# Side-chain preferences of a minibinder against Arp2/3 complex subunit 5

The target was actin-related protein 2/3 complex subunit 5 from Rhabditida.

Target sequence: MAKNMENTSYRKLDVDAYDPEKFEDNEDAETQAVGPDERQVSQLLQSMRLQDALKAALANPPLKTKNQAVKDRATALVTRVLTSFKTSDVENAIQGLDDGEVDLLMKYVYKAMDIQADNATCQYLLSWHAQVCCF

Starting minibinder: SPRVRRRMQILLLEDVKEIVQLIRRAVRKAAKRLRAAGGKDPQLRKIVRALIQIYRDLKEARAEFEAQ

Predicted structure:
């Protein structure tokens, strides 16, 4: 099975570029990849508007794309925002989120834990995880 | 943990399975890093222990979800 899948996958990518069933009506969406607005989030962080940055980072999650690079950038952006909070401020930050934002934040925290190799970042993520679970 | 269970109740089973795999990989990566440090990184050891506990809690939550 795996050997056949590898060969089939390689050849399908070349042939399937024009397959209507595999070409979804989302090419513009993927090339314009709607993730969070990184420039807006960076500006809010520079202005020390941490709660606004968090909400902006959670906005427009890249759910419609299969582009892993876009998804990873969104996760990295959220992680950057989370590490900007003082640990003592995390509880209040989550209280300012609605249920959908908390659920999305929870998913980002788990994904970020898988990515990180930096001890300090992992400690921040563990602090956020503990608080998200309270809600 | 009741709080982990509450959060899992609002997720689709598919999402729960993905989260369990993410944490499983995070544990393996962190443990590999700790082993490479010869076990001499106390902060990383605490991180590995915390991730293992999260993994156990998630597996329990998934089992409860699937038993419903």
């Amino acid at each position: 099975m795996a050997k056949n899948m590898e060969n089939t996958s390689y050849r399908k990518l070349d042939v399937d570029a024009y397959d209507p069933e595999k070409f979804e009506d989302n090419e513009d969406a993927e090339t314009q990849a709607v993730g969070p607005d990184e420039r807006q989030v960076s500006q809010l962080l520079q202005s020390m508007r941490l709660q606004d940055a968090l909400k902006a980072a959670l906005a427009n999650p890249p759910l419609k794309t299969k582009n892993q690079a876009v998804k990873d950038r969104a996760t990295a952006l959220v992680t950057r925002v989370l590490t900007s909070f003082k640990t003592s401020d995390v509880e209040n930050a989550i209280q300012g989120l609605d249920d959908g934002e908390v659920d999305l934040l929870m998913k980002y925290v788990y994904k970020a834990m898988d990515i990180q190799a930096d001890n300090a970042t992992c400690q921040y993520l563990l602090s956020w995880h503990a608080q998200v679970c309270c809600f | 943990s009741p709080r982990v269970r509450r959060r899992m109740q609002i997720l689709l089973l598919e999402d729960v399975k993905e989260i369990v795999q993410l944490i499983r990989r995070a544990v393996r990566k962190a443990a590999k890093r700790l082993r490479a440090a010869g076990g001499k990184d106390p902060q990383l050891r605490k991180i590995v222990r915390a991730l293992i506990q999260i993994y156990r809690d998630l597996k329990e939550a998934r089992a409860e979800f699937e038993a419903q």

Every structure and effect on binding described here was computed rather than measured, and is at best a plausible estimate.

## Helical packing and the charges around it

The first mutant, I47->Y in binder helix 3, was a poorer predicted binder than the starting design. Isoleucine had rested against target N119, C122, Q123 and L126, whereas tyrosine kept only C122 and L126. The long, flat ring probably followed this surface less closely than the compact, branched side chain.

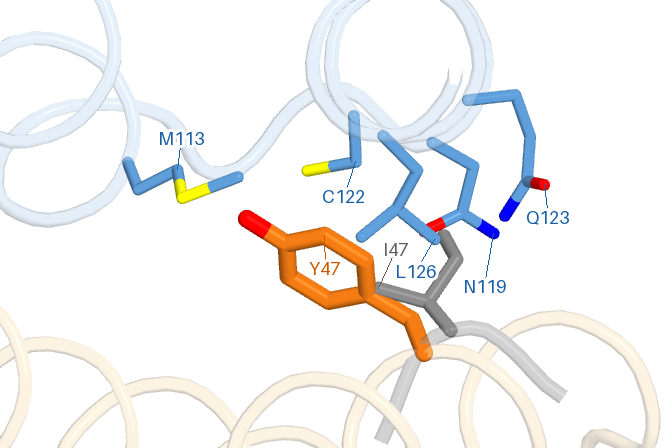
The I47->Y swap beside target N119, C122, Q123 and L126, with the old side chain in gray, the new one in orange and target residues in blue. The close-ups each come from a single predicted structure, whose polar contacts are dashed; the discussion ignores those that don't recur across predictions.

In binder helix 1, R7->F was predicted to be neutral. Arginine had formed a salt bridge with target D103, touched M106 and F135, and hydrogen-bonded to the F135 backbone. Phenylalanine instead lay against target D103, M106, K107 and Y110, and this packing may have offset the lost polar bonds.

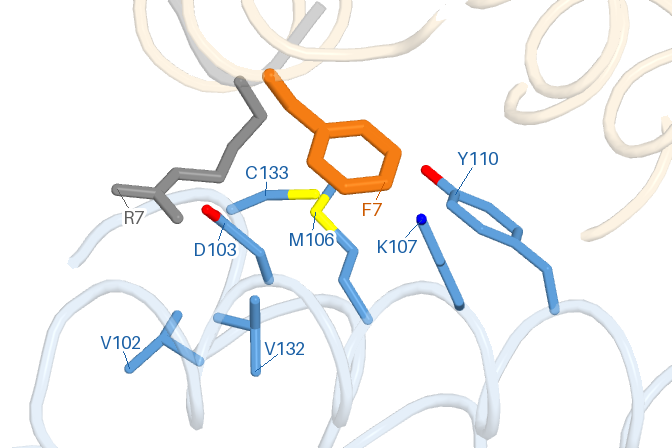
The R7->F swap among target D103, M106, K107 and Y110.

Reversing a charge in helix 2 with D15->R was predicted to weaken binding greatly. The aspartate had paired with target K107, and arginine put a positive charge beside that same lysine. The binder shifted, and its R7 lost contact with target M106 and the F135 backbone, suggesting that local repulsion had unsettled helix 1 too.

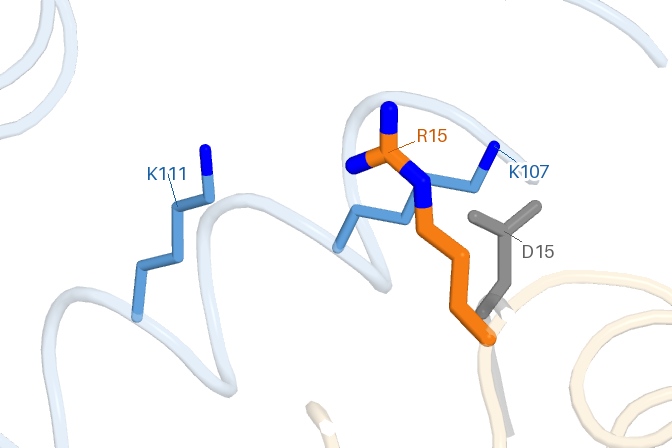
The D15->R swap near target K107 and K111.

## Helix 3 opposite target Y110 and H129

The I54->F mutant was far inferior by the score. Isoleucine had touched target H129, but with phenylalanine the binder could not be placed reliably. The ring may have been too bulky, although there were no dependable new contacts to confirm this.

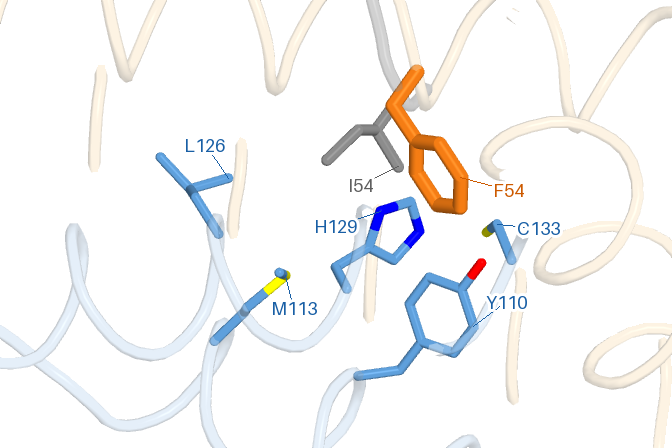
The I54->F mutant laid onto the earlier design's pose, with target Y110, M113, L126 and H129.

A turn further along, L58->E was predicted to be deleterious. Leucine had leaned on target Y110, and glutamate kept that contact while adding a hydrogen bond. The bond probably did not repay the cost of partly removing a carboxylate from water.

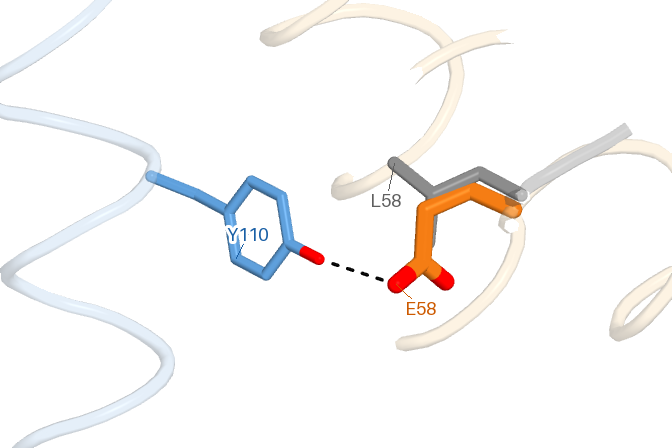
The L58->E swap next to target Y110.

Shortening a side chain with I54->V left predicted binding essentially unchanged. Valine met target H129 as isoleucine had, so the extra carbon appeared dispensable in this setting. The swap was not carried forward.

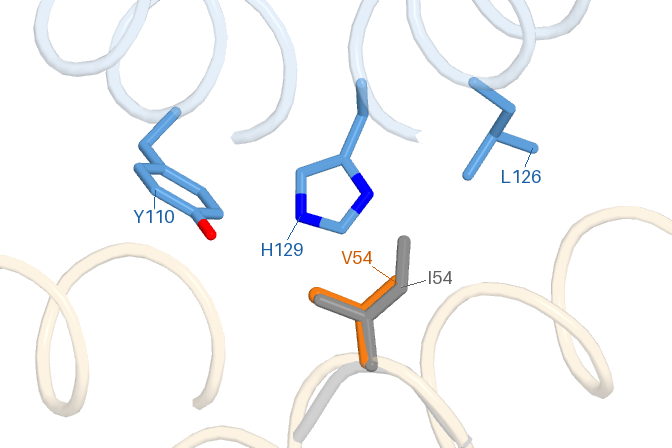
The I54->V swap near target Y110, L126 and H129, with the old binder laid onto the new pose.

L58->H gave a poorer predicted binder. Like glutamate, histidine touched target Y110 and hydrogen-bonded to it, and in both mutants binder I23 lost contact with target M113. Together they suggested that a nonpolar neighbor suited this tyrosine better than a hydrogen-bonding partner.

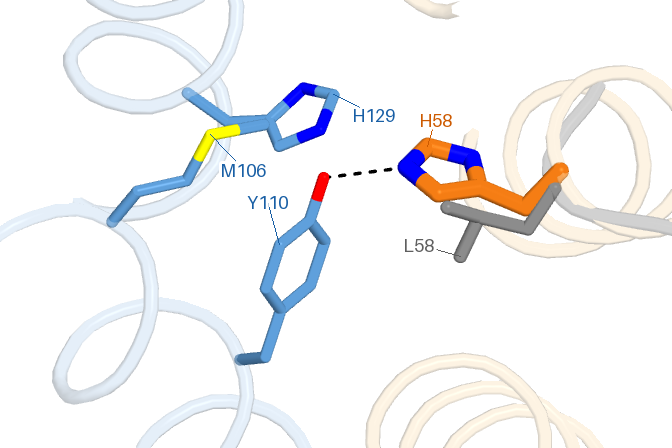
The L58->H swap with target M106, Y110 and H129.

## The margins of the interface

The I10->L swap in helix 1 was predicted to be neutral. Either isomer only grazed target D103, so moving the branch point had little to act on.

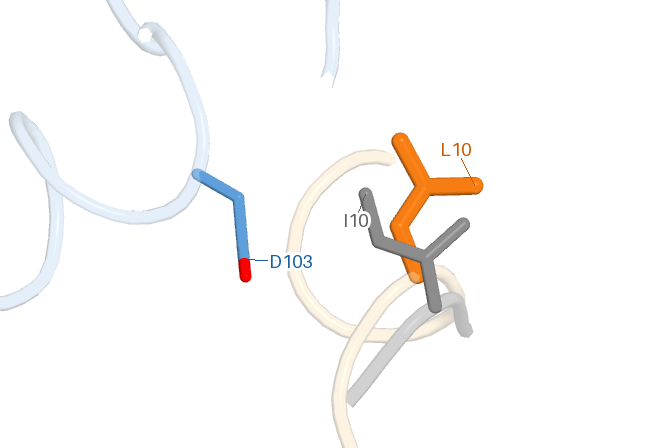
The I10->L swap beside target D103.

Nearer the binder's N terminus, V4->L was level with the running best by the score. Valine had brushed target C133, and leucine made similarly faint contact with D99. Binder L11 and A26 lost their packing against target M106 and D114, respectively, at no evident cost.

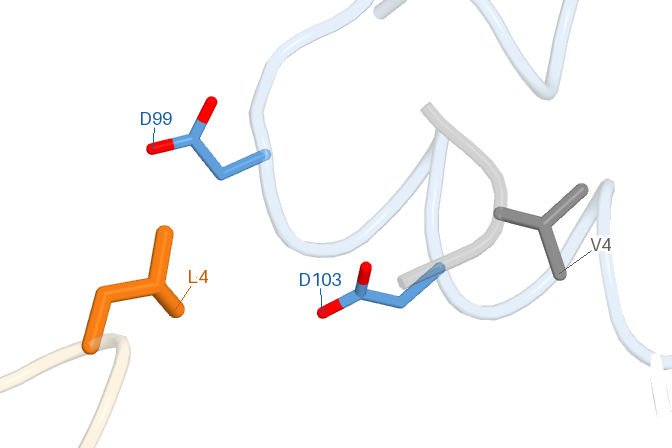
The V4->L swap near target D99 and D103, with the old binder laid onto the new pose.

Toward the far end of helix 2, R33->E was predicted to be strongly deleterious. Arginine had rested on target A117 and hydrogen-bonded to its backbone and to N119. Glutamate found no lasting partner, and the bond from binder D41 to target N119 also disappeared. Being shorter and unable to donate hydrogen bonds, the acidic side chain presumably could not sustain this polar network.

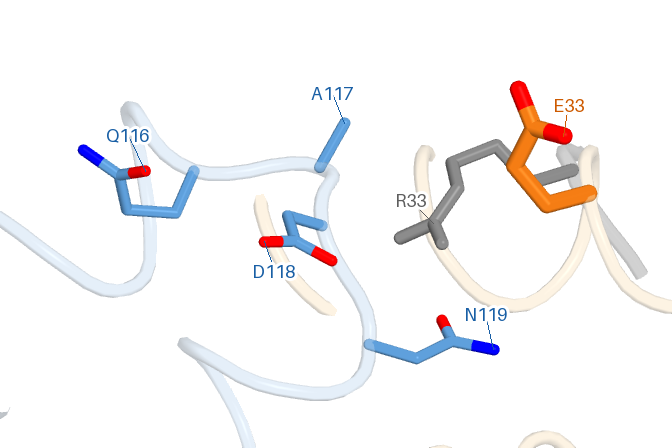
The R33->E swap facing target Q116, A117, D118 and N119.

## The nonpolar surface around target M113 and L126

The I54->H mutant was a much poorer predicted binder than the starting design, which was still the running best. Where isoleucine had sat against target H129, histidine yielded no trustworthy arrangement of the complex. Given the similar result with phenylalanine, the position seemed intolerant of rings, whether polar or not.

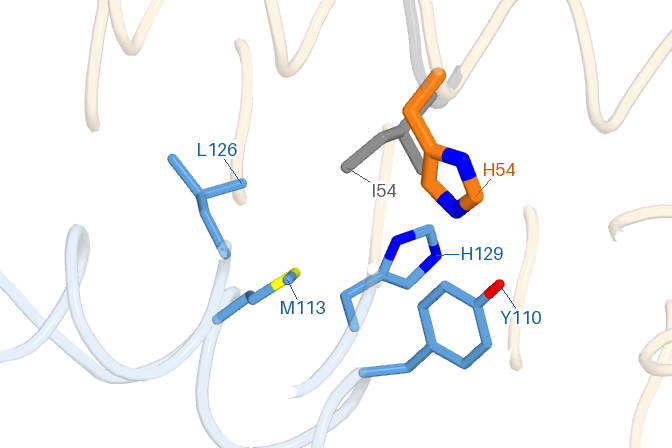
The I54->H mutant laid onto the earlier design's pose, with target Y110, M113, L126 and H129.

In helix 2, I23->M was predicted to strengthen binding, and this mutant became the running best. Methionine kept the same target partners, Y110 and M113, while binder I54 now reached M113 as well. Helix 1 also adjusted: binder R7 gained a salt bridge to target D99 but left M106, and binder R3 left target C133 and C134. The flexible, unbranched methionine may have let the central side chains settle together more closely.

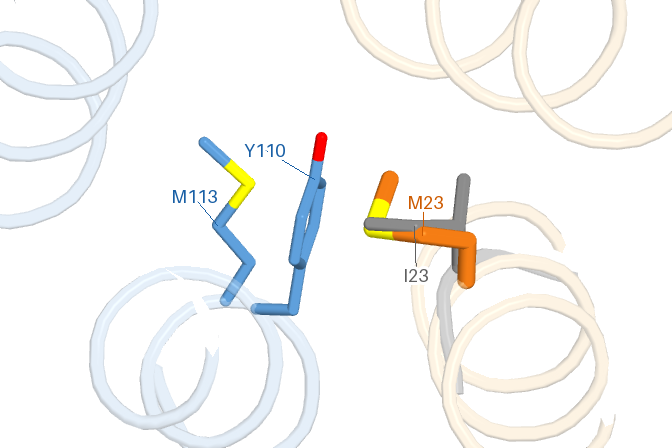
The I23->M swap against target Y110 and M113.

Repeated on this background, I54->V was predicted to weaken binding. Isoleucine now spanned target M113 and H129, whereas valine reached only H129. The same swap had been neutral before the M113 contact existed, which suggested that the value of one carbon depended on the surrounding side chains.

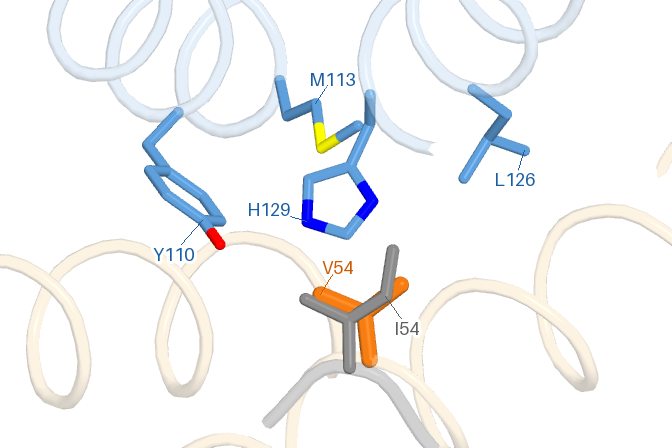
The I54->V swap with target Y110, M113, L126 and H129.

By the score, I47->S was far inferior to the running best. Serine hydrogen-bonded to target N119 but gave up isoleucine's packing across N119, C122, Q123 and L126, and binder D41 and Q43 both lost their hold on target N119. Since tyrosine had also fared worse, the site appeared to favor a medium-sized nonpolar side chain.

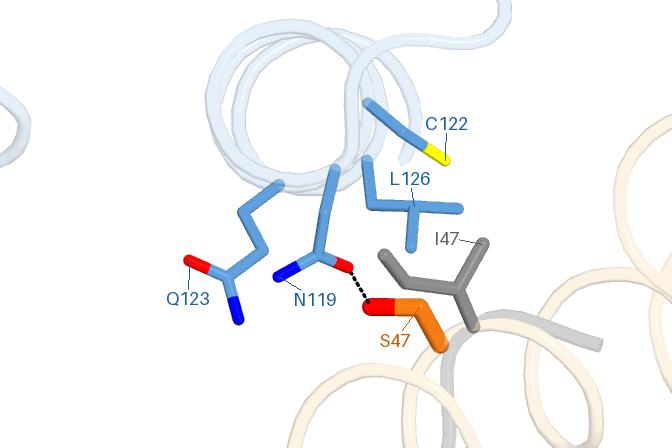
The I47->S swap beside target N119, C122, Q123 and L126.

L51->F, a turn along helix 3, was predicted to be beneficial and joined M23 in the running best. Leucine had scarcely reached target M113 and L126, whereas phenylalanine packed against both, and against Q116 and C122. The ring probably filled space that leucine had left empty. Binder R33 lost its contacts with target A117, so those seemed dispensable here.

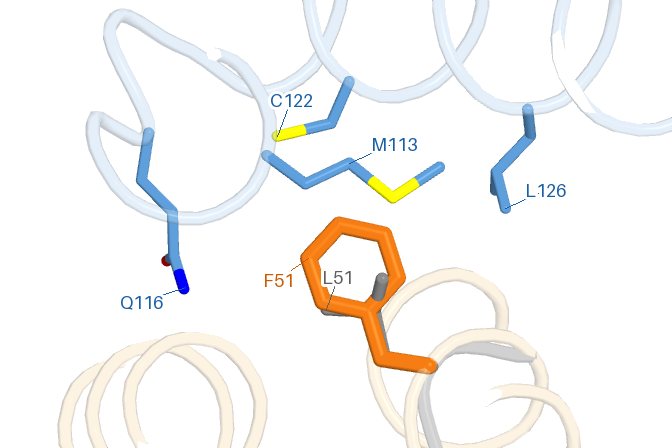
The L51->F swap among target M113, Q116, C122 and L126.

## Helix 1 and the start of helix 3

The charge reversal K46->E made no appreciable difference to predicted binding and was not retained. Neither side chain engaged the target consistently. This likely explained the contrast with the reversals at binder positions 15 and 33, each of which had broken direct polar contacts.

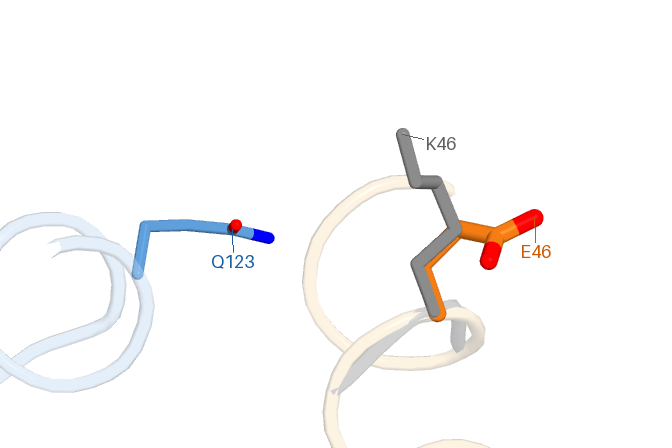
The K46->E swap near target Q123.

R7->I produced a better predicted binder and was carried forward. Arginine had touched target V102 and M106 and bonded to D103 and the F135 backbone, while isoleucine only skimmed M106, Y110 and C133. However, the adjacent binder R6 now packed against target C133 and F135 and hydrogen-bonded to the V132 backbone. The benefit may therefore have come from a rearrangement of helix 1, since isoleucine's own contacts did not explain it. Phenylalanine had been neutral on the starting background, so removing arginine was not necessarily enough.

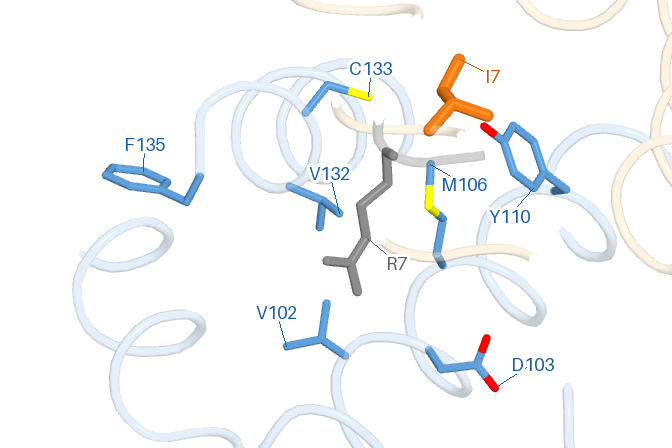
The R7->I swap with target D103, M106, Y110, V132, C133 and F135.

The Q43->S mutant was equivalent to the running best by the score and was not kept. Glutamine had lain against target N119 and Q123, and serine replaced that packing with a hydrogen bond to Q123, apparently an even exchange.

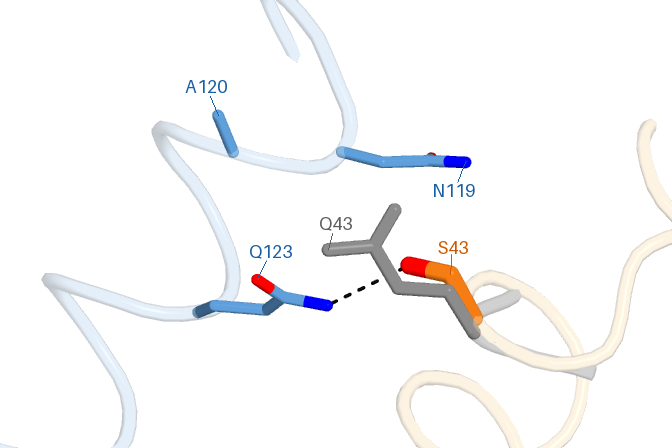
The Q43->S swap beside target N119, A120 and Q123.

## What the target asked of a binder

The best design overall carried R7->I/I23->M/L51->F. It was a far better predicted binder than the starting design, and its interface was modelled with confidence.

Final sequence: SPRVRRIMQILLLEDVKEIVQLMRRAVRKAAKRLRAAGGKDPQLRKIVRAFIQIYRDLKEARAEFEAQ

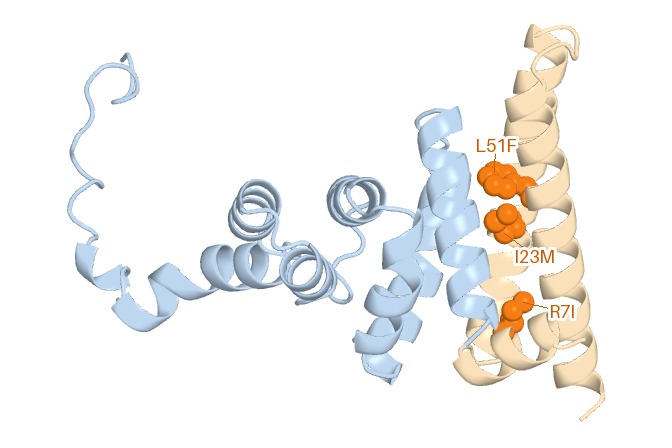
The whole final complex, with the target in pale blue, the binder in pale orange and the side chains that differ from the start as orange spheres.

The predictions favored a nonpolar center with each side chain sized to its site. In the binder, this meant methionine at 23 against target Y110 and M113, and phenylalanine at 51 among target M113, Q116, C122 and L126. Isoleucine was preferred at binder position 47, over target N119, C122 and Q123, and at binder position 54, between target Y110, M113 and H129. Binder L58 also covered target Y110, as did binder I19 and L22, which were never varied.

Around that center, the predictions favored an acid at binder position 15 opposite target K107, and a long hydrogen-bond donor at binder position 33, where arginine finally engaged target Q116 and N119. Binder R25 and K29 formed salt bridges with target D114, although their importance was not tested. Isoleucine did best at binder position 7, perhaps indirectly, while positions 4, 10, 43 and 46 tolerated the one swap tried at each.

The changes predicted to be most harmful in the binder were charge reversal at 15 or 33, a ring at 54 and serine at 47. Tyrosine at 47, polar residues at 58 and, once M23 was present, valine at 54 were also disfavored. At 47 and 58, a new hydrogen bond did not make up for the loss of a well-fitting nonpolar side chain.